Client: The target is restriction endonuclease subunit S from Lachnospiraceae, possibly a single domain of it: KKRKQLEGLDILIKARFVEMFGDPIQNEKNWSRRSLEQLCHSIVDCPHSTPNYISEDTGFMCIRTSVVKKNKILWDEIEYIVEDEFNQRIQRKRPEKGDIVYTREGAILGIAAIIDRNCNVALGQRSMLLSPDSSVCTSEFICTAMNSDSFLSNALRGISGSASPHINVGDIKSFEMIAPPLELQRKFSEFNSQVDKFQLIFHIF

The starting binder is a nanobody, numbered sequentially along its chain: QVQLVESGGGLVQPGRSLRLSCAASGYISSTQITAWYRQAPGKQRELVASILGEDFTQYADSVKGRFTISRDNGKNTVYLQMNSLKPEDTAVYYCNVGGPEYWGQGTQVTVSS

A model of the two together, with the target as the first chain:
């Protein structure tokens, strides 16, 4: 019953997005468009090496794609790395609160989630990090748009039946995204906050 | 700025029913949480029921099956139907509209024989 209500809230978030903005690929509301590179101040690939994951809390988290769900990182299942490895894995960009982790290959492909807290975290393999430019977009808007079926279908266009589908960073940077006014995006962020609050207010008792 | 006014409280015997209303001075979107809290003397304020949209409701275990929260489309009003009232339901009941939070002044409900 609770799981079914949570699924209904996810549907509500998607419905609200479509109501406010329309489909991000079809752009039936005729918003201006910008590339993801223009909407983000940074888009970087993860390091390609395999992390040496540790179960015990070292203070340095590492996001394996298995903990990345649509709009959610499973922090309770997070694994860790030693400090030296953390320092190496963040050389291109240190992930920060508000950044988006996007899975780009393997069985878990095309899933976006926001790093929703201040923490020492690095990316594992098979993902990329998008850092939205807060002057033109919100993390909630971009994350929801990137989790749409139409966005994934568009990102995969032209990929033949290879054994391992892949979205590379260069291609994602050039993808056009609708760019509604920032004020409307902030109203959507406020709605997401209400949904989060609704889900949490009975868990604190 | 939204102002909230609760009404419908009173003194009733155990087993009876009351319907609380929360009227808002401005528009309350269905995308905002609306909730009822209560505070009994000497106790902390507790969440009783919440609603998001028309279909997503949650209730405290102590009132589940007896209380129903609902929203009137187009009237900026939220209700709490309280059936099978018990003495332990005695409290001041507050309406809350989330994000930013707006609170009413409260309405007293007393259940006593």
């Amino acid at each position: 019953k609770k799981r079914k209500q949570l699924e209904g809230l996810d549907i509500l978030i998607k419905a609200r997005f479509v109501e406010m903005f329309g489909d991000p690929i079809q752009n039936e509301k005729n918003w201006s468009r910008r590339s993801l590179e223009q909407l983000c101040h940074s888009i970087v690939d993860c390091p390609h090496s395999t992390p040496n994951y540790i179960s015990e809390d070292t203070g340095f988290m590492c996001i394996r794609t298995s903990v990345v769900k649509k709009n959610k990182i499973l922090w309770d299942e997070i694994e860790y790395i030693v400090e030296d490895e953390f320092n190496q894995r963040i050389q291109r960009k240190r992930p920060e609160k508000g950044d988006i982790v996007y899975t780009r290959e393997g069985a878990i492909l095309g899933i976006a989630a926001i790093i929703d807290r201040n923490c020492n975290v690095a990316l594992g393999q098979r993902s990329m990090l998008l850092s939205p430019d807060s002057s033109v977009c919100t993390s909630e808007f971009i994350c929801t748009a990137m989790n749409s079926d139409s966005f994934l279908s568009n990102a995969l266009r032209g990929i033949s039946g290879s054994a391992s589908p892949h979205i590379n960073v260069g291609d994602i940077k050039s993808f056009e995204m609708i760019a509604p006014p920032l004020e409307l995006q902030r109203k959507f962020s406020e709605f997401n906050s209400q949904v989060d609050k609704f889900q949490l207010i009975f868990h604190i008792f | 700025q939204v102002q909230l006014v609760e009404s419908g409280g009173g003194l009733v015997q155990p087993g009876r029913s009351l319907r609380l209303s929360c009227a808002a001075s401005g528009y309350i979107s269905s995308t905002q949480i609306t909730a009822w809290y209560r505070q009994a003397p000497g106790k902390q304020r507790e969440l009783v029921a919440s609603i998001l949209g028309e279909d997503f409701t949650q209730y405290a275990d102590s009132v589940k099956g007896r209380f129903t929260i609902s929203r009137d489309n187009g009237k900026n009003t939220v209700y709490l139907q309280m059936n099978s009232l018990k003495p332990e339901d005695t409290a001041v009941y507050y309406c809350n509209v989330g994000g930013p939070e707006y609170w009413g002044q409260g309405t007293q409900v007393t259940v006593s024989s």

Consultant: All structures and binding outcomes here are computed predictions, not measurements.

Client: Do the binder mutations Ile33Val, Ser50Lys and Gly99Phe together favour binding or disfavour it?

Consultant: They are predicted to disfavour it. In the starting binder, Ile33 in CDR1 lies against target Gln194, Lys197 and Phe198, with a backbone hydrogen bond to Gln194. Ser50 in CDR2 and Gly99 in CDR3 only graze the target. The variant has no reliable placement, so it is just an inference that lysine suits the greasy target patch of Phe198, Ile201 and Phe202 poorly.

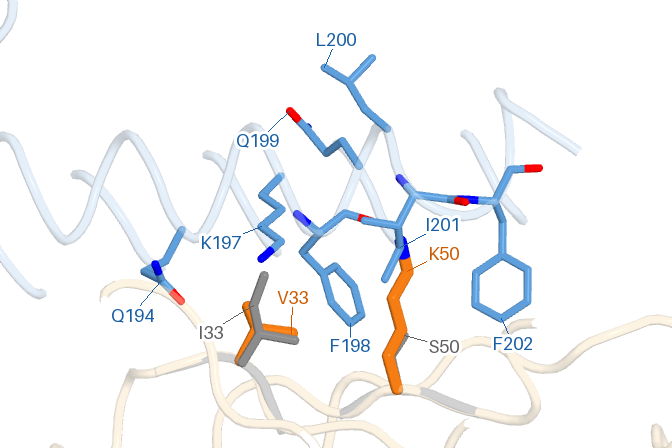
Ile33Val and Ser50Lys laid onto the earlier pose near target Gln194, Phe198 and Phe202, with old side chains gray, new ones orange and target residues blue. Here and below, any dashes link polar atoms that lie close in one sampled model; the text counts only contacts that most of the models share.

Client: Quick question: does Leu52Arg with Tyr59Ala make the binder bind better?

Consultant: No, it is predicted to bind worse. Binder Leu52 sits against target Leu12, Val195 and Phe198, while Tyr59 only brushes target Phe202. No dependable complex emerges for the variant. Burying arginine's charge among hydrophobic residues is plausibly costly, though neither mutation is tested alone.

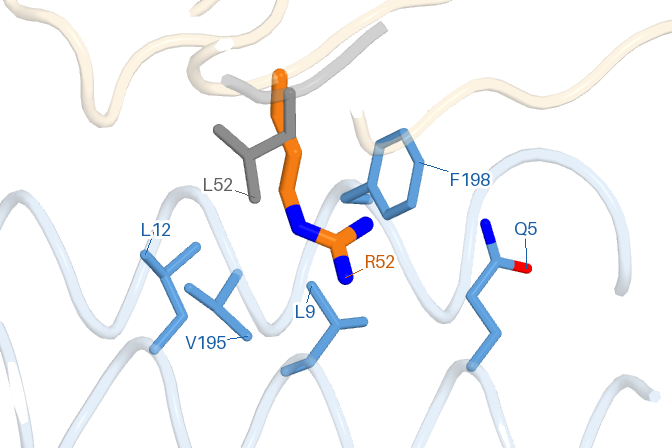
Leu52Arg laid onto the earlier pose, beside target Leu12, Val195 and Phe198.

Client: Would the Phe56Leu and Tyr59Val variant hurt the binder's grip?

Consultant: Yes, it is expected to weaken binding. The binder's Phe56 ring covers target Gly8, Leu9, Leu12 and Phe198, spanning two helical stretches. Leucine may be too small to do the same, but the variant's position is uncertain and Tyr59Val could contribute.

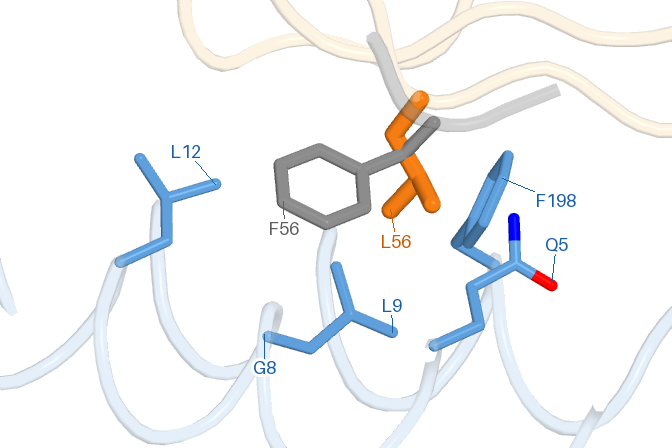
Phe56Leu superimposed on the earlier pose, with target Gly8, Leu9, Leu12 and Phe198.

Client: Does combining Ile51Glu, Leu52Tyr and Phe56Trp weaken binding?

Consultant: Yes, in the prediction it does, so the starting design remains the running best. Binder Ile51 hardly reaches target Phe198, whereas Leu52 and Phe56 both press on it. Enlarging both while adding a nearby charge may disrupt CDR2's fit, although there is no trustworthy pose to confirm that.

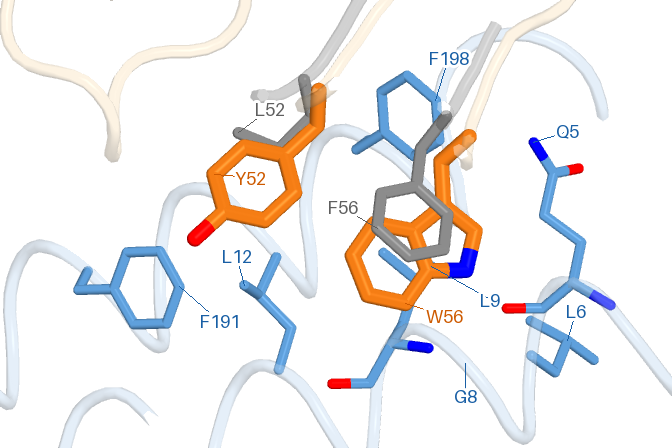
Phe56Trp and Leu52Tyr laid onto the earlier pose, near target Leu9, Leu12, Phe191 and Phe198.

Client: Does Gln32Leu with Ile33Val favour binding or disfavour it?

Consultant: The modelling says it favours it, and this becomes the running best. Binder Leu32 rests against target Gln194, which glutamine only skimmed. Val33 gives up target Lys197 but keeps its other contacts and its backbone hydrogen bond. Binder Gly98 also gains backbone hydrogen bonds to target Gln194 and Lys197. The loops may settle more closely on the helix, with the credit belonging to the pair.

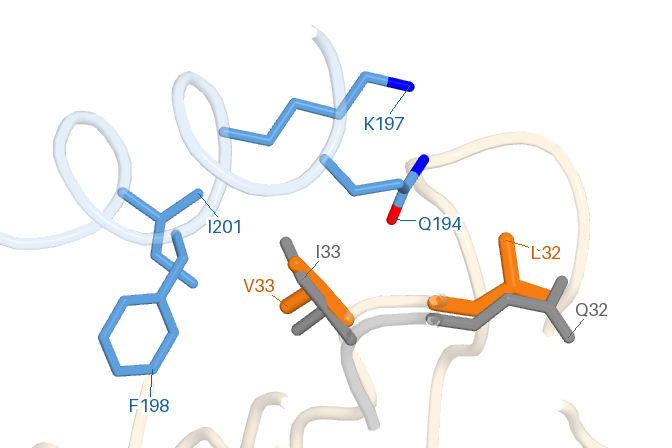
Gln32Leu and Ile33Val beside target Gln194, Lys197 and Phe198.

Client: Does Phe56Tyr alone make the binder bind better?

Consultant: No, predicted binding is worse. Tyrosine keeps the ring's contacts and adds a hydrogen bond to the backbone of target Gly8. Perhaps that bond does not repay the cost of stripping water from the hydroxyl.

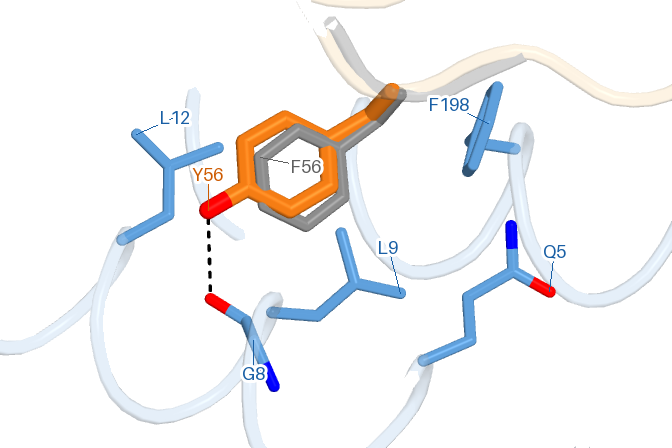
Phe56Tyr among target Gly8, Leu9, Leu12 and Phe198.

Client: Would Ser50Asn, Thr57Val and Tyr59Met hurt the grip?

Consultant: Yes, they are expected to weaken it. Binder Asn50 reaches target Phe202 as well as Phe198, but brings a polar amide to those rings. Val57 loses the backbone hydrogen bond that Thr57 makes to target Gln5, and binder position 59 stays marginal. Either of the first two changes could explain the decline.

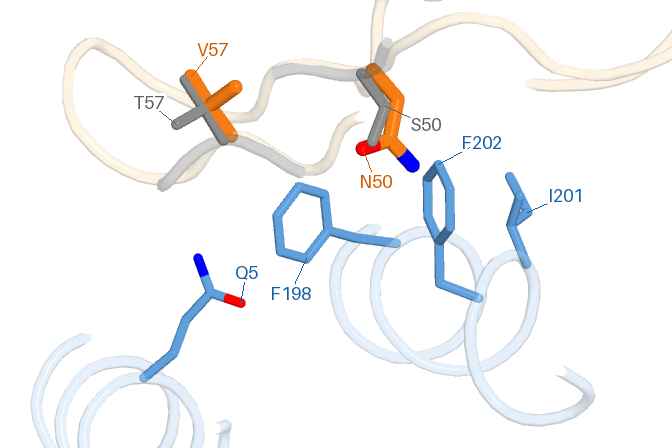
Ser50Asn and Thr57Val with target Gln5, Phe198 and Phe202.

Client: Does Leu32His with Phe56Ser weaken binding?

Consultant: Yes, the computed binding is weaker. Binder His32 still meets target Gln194, but Gly98 loses its hydrogen bond to that residue. Ser56 retains only target Phe198, leaving Gly8, Leu9 and Leu12. That lost hydrophobic cover is a likely contributor.

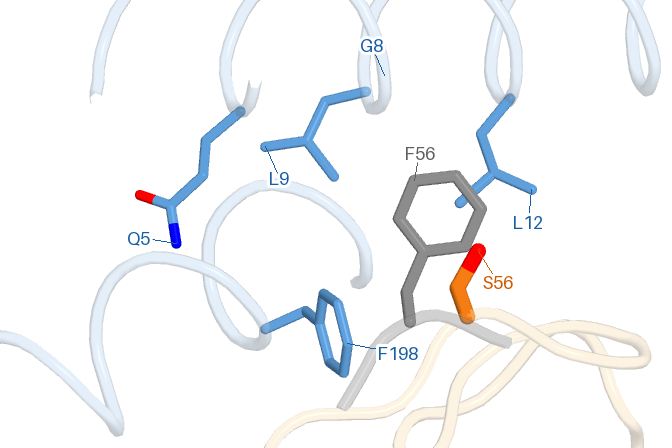
Phe56Ser facing target Gly8, Leu9, Leu12 and Phe198.

Client: Do Ser50Phe, Leu52Met and Gln58Thr favour binding or disfavour it?

Consultant: They strongly disfavour it in the prediction. All three original binder residues touch target Phe198, with Leu52 also on Val195 and Gln58 on Phe202. The variant cannot be placed with confidence. Crowding around that target ring, especially from a bulky residue 50, is a reasonable guess.

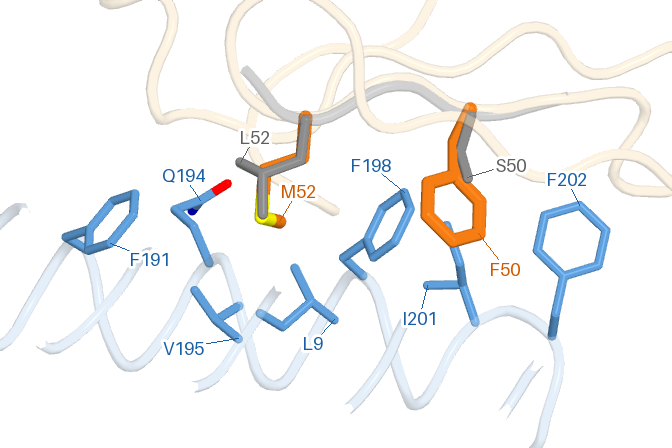
Leu52Met and Ser50Phe laid onto the earlier pose, near target Val195, Phe198 and Phe202.

Client: Does Val33His with Ser50Leu make it bind better?

Consultant: No, it is predicted to bind far worse. Binder Val33 and Ser50 are both compact residues against target Phe198. Larger replacements may not fit there, though without a credible pose their contacts are unknown.

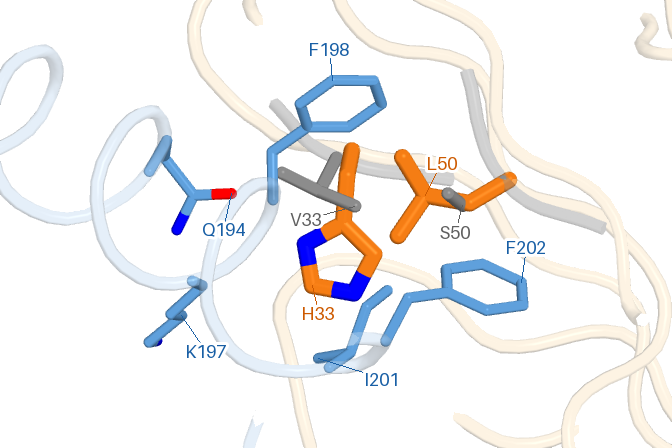
Val33His and Ser50Leu superimposed on the earlier pose, with target Gln194, Phe198 and Ile201.

Client: Would the Val33Ile and Phe56Ile variant hurt the grip?

Consultant: Yes, the expected loss is large, and no convincing complex forms. Binder position 33, against target Gln194 and Phe198, returns to its larger starting residue, while position 56 trades a flat ring for a branched chain. Hydrophobicity alone is apparently not enough, and shape seems to matter too.

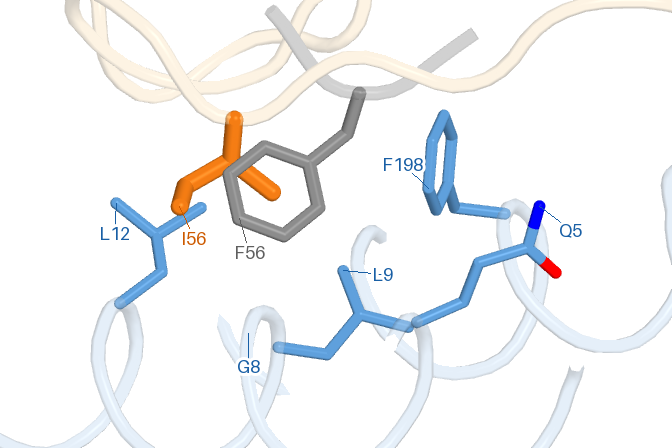
Phe56Ile beside target Gly8, Leu9, Leu12 and Phe198.

Client: Does combining Thr31Asp, Asp55Gly and Phe56Tyr weaken binding?

Consultant: Yes, it is predicted to. Binder Asp31 keeps threonine's contact with target Phe191 and adds a salt bridge to target Arg16. However, Tyr56 loses target Gly8 and Leu9. Binder position 55 has no consistent contact either way, though glycine could loosen the loop.

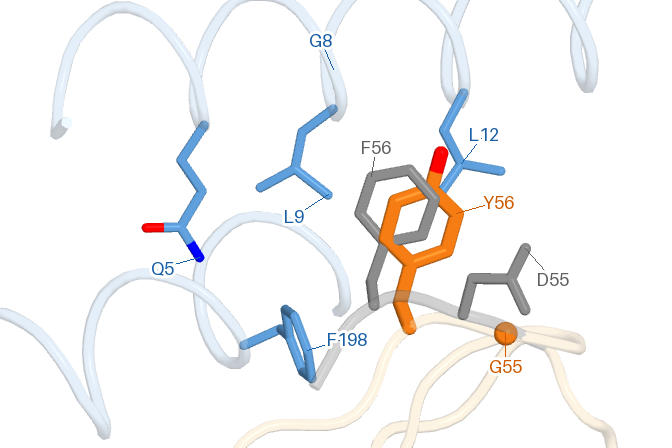
Phe56Tyr and Asp55Gly with target Gly8, Leu9, Leu12 and Phe198.

Client: Does Thr31Asp by itself favour binding or disfavour it?

Consultant: It favours predicted binding and joins the running best. Binder Asp31 again touches target Phe191 and pairs its negative charge with the positive Arg16. This suggests that the previous variant hid a useful mutation behind one or both of its companions.

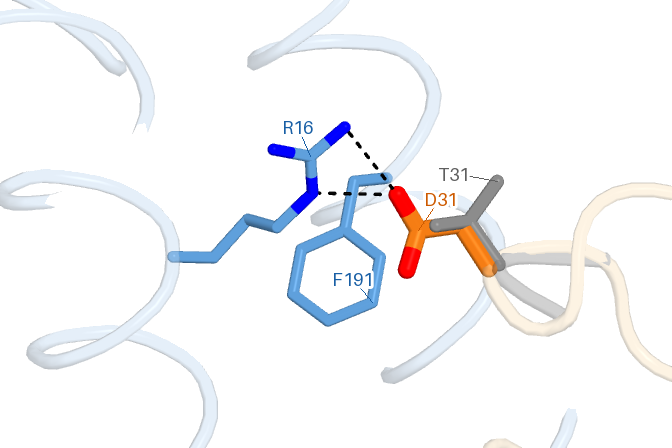
Thr31Asp next to target Arg16 and Phe191.

Client: Do Asp31Glu, Leu32Arg and Phe56Tyr make it bind better?

Consultant: No, modelled binding is far worse. Binder Glu31 keeps the salt bridge but comes near the like charge of target Glu19. Arg32 still contacts target Gln194, yet binder Gly98 loses both backbone hydrogen bonds, and Tyr56 slips off target Gly8 and Leu9. These costs may add up.

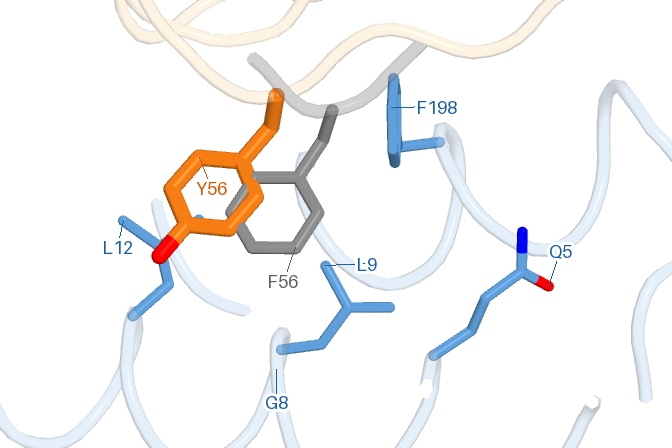
Phe56Tyr near target Gly8, Leu9, Leu12 and Phe198.

Client: Would Leu52Trp, Phe56Leu and Tyr59Ser hurt the grip?

Consultant: Yes, they are predicted to weaken it greatly. Binder Tyr59 has no stable contact, so suspicion falls on the other two. Tryptophan may overfill Leu52's place at target Val195 and Phe198, while leucine may underfill Phe56's. The pose is too uncertain to check this.

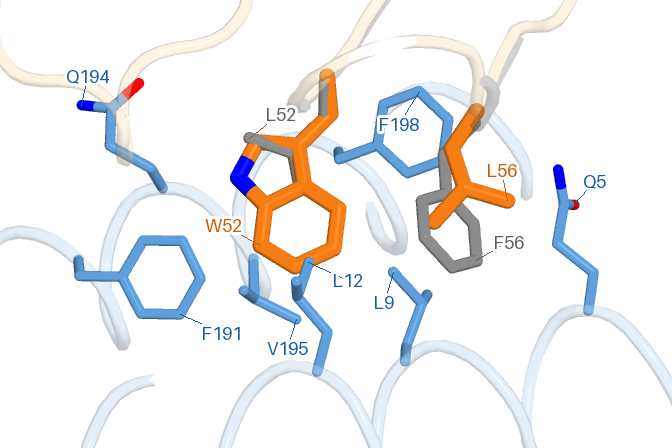
Leu52Trp and Phe56Leu laid onto the earlier pose, near target Leu12, Val195 and Phe198.

Client: Does Ser50Ala with Phe56Tyr weaken binding?

Consultant: No, predicted binding looks about the same, and the running best stands. Binder Ala50 touches target Phe202 in addition to Phe198, and Tyr56 keeps the ring's contacts. Binder Leu52 gains target Leu12 and Phe191, while Thr57 loses its bond to target Gln5. Since Phe56Tyr alone is unfavourable in an earlier background, alanine may be offsetting it.

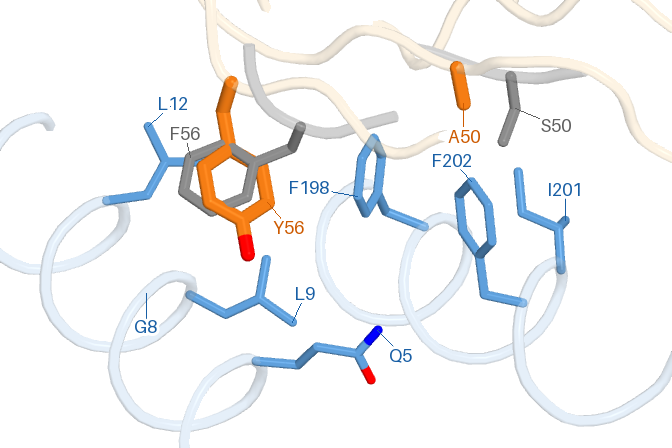
Phe56Tyr and Ser50Ala with target Leu9, Leu12, Phe198 and Phe202.

Client: Do Ser50Ala, Gly99Val and Pro100Asn favour binding or disfavour it?

Consultant: They are predicted to favour it, and all three enter the running best. Binder Ala50 again adds target Phe202. Val99 lies against target Lys197 and Ile201, where glycine only grazed Lys197, and Asn100, like the proline, makes no lasting contact. Binder Leu52 gains target Leu12, Phe191 and Gln194. The backbone hydrogen bonds from binder Thr57 and Gly98 disappear, so broader packing seems to outweigh them, though no single mutation can take the credit.

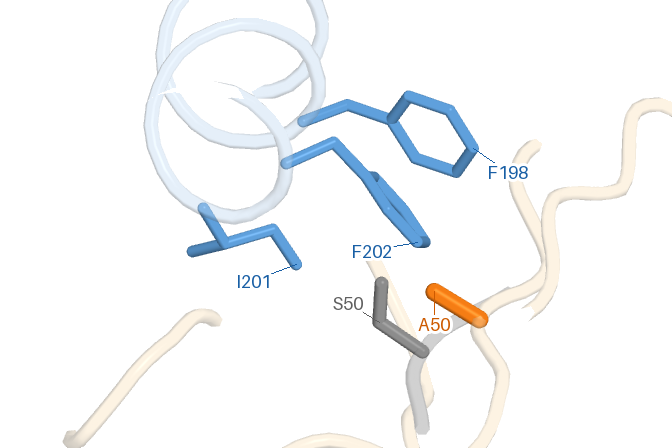
Ser50Ala beside target Phe198, Ile201 and Phe202.

Client: Does Leu52Ile with Gly98Asp make it bind better?

Consultant: No, computed binding stays about the same, and neither is kept. Binder Asp98 turns glancing contacts into a hydrogen bond to target Gln194 and a salt bridge with Lys197. Ile52 loses target Leu12 but keeps its other partners. The gain and loss may cancel.

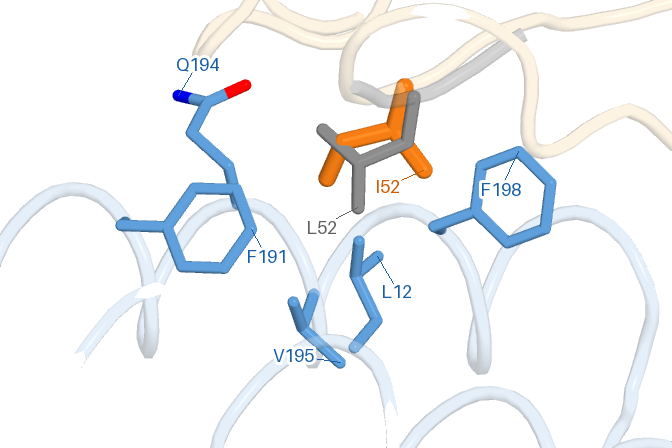
Leu52Ile among target Leu12, Phe191, Val195 and Phe198.

Client: Which design is best overall?

Consultant: The one carrying Thr31Asp, Gln32Leu, Ile33Val, Ser50Ala, Gly99Val and Pro100Asn. It is predicted to bind far better than the start, with a confidently modelled interface. Its sequence is: QVQLVESGGGLVQPGRSLRLSCAASGYISSDLVTAWYRQAPGKQRELVAAILGEDFTQYADSVKGRFTISRDNGKNTVYLQMNSLKPEDTAVYYCNVGVNEYWGQGTQVTVSS

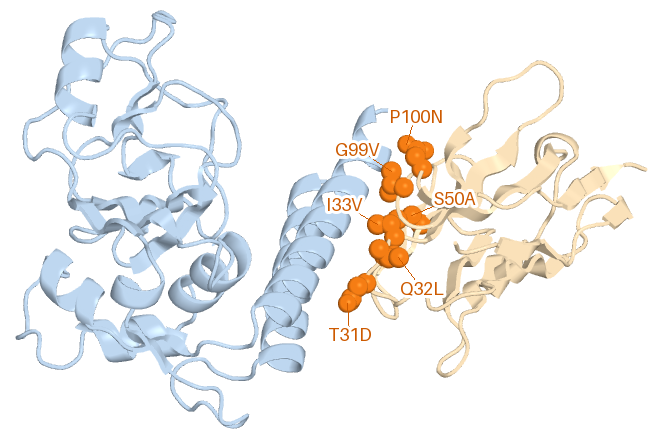
The whole final complex, with the target pale blue, the binder pale orange and side chains that differ from the start as orange spheres.

Client: What does this target want from a binder?

Consultant: The predictions favour closely fitted hydrophobic cover of the helical surface around target Phe198. On the binder, that means a phenylalanine ring at 56, a leucine-sized chain at 52, compact valine at 33 and small alanine at 50. Binder Leu47 covers target Ile201 and Phe202, while Gln58 lies on target Phe198 and Phe202 and hydrogen bonds to Gln5. Around this core, they favour binder Asp31 paired with target Arg16 and, as parts of combined changes, Leu32 on target Gln194 and Val99 on target Lys197 and Ile201.

They disfavour variants with bulk or charge at binder positions 50 and 52, or without a ring at 56, although those changes always come with others. Even tyrosine at 56 brings no predicted gain, and an added hydrogen bond or salt bridge is no assurance of improvement when the surrounding fit suffers.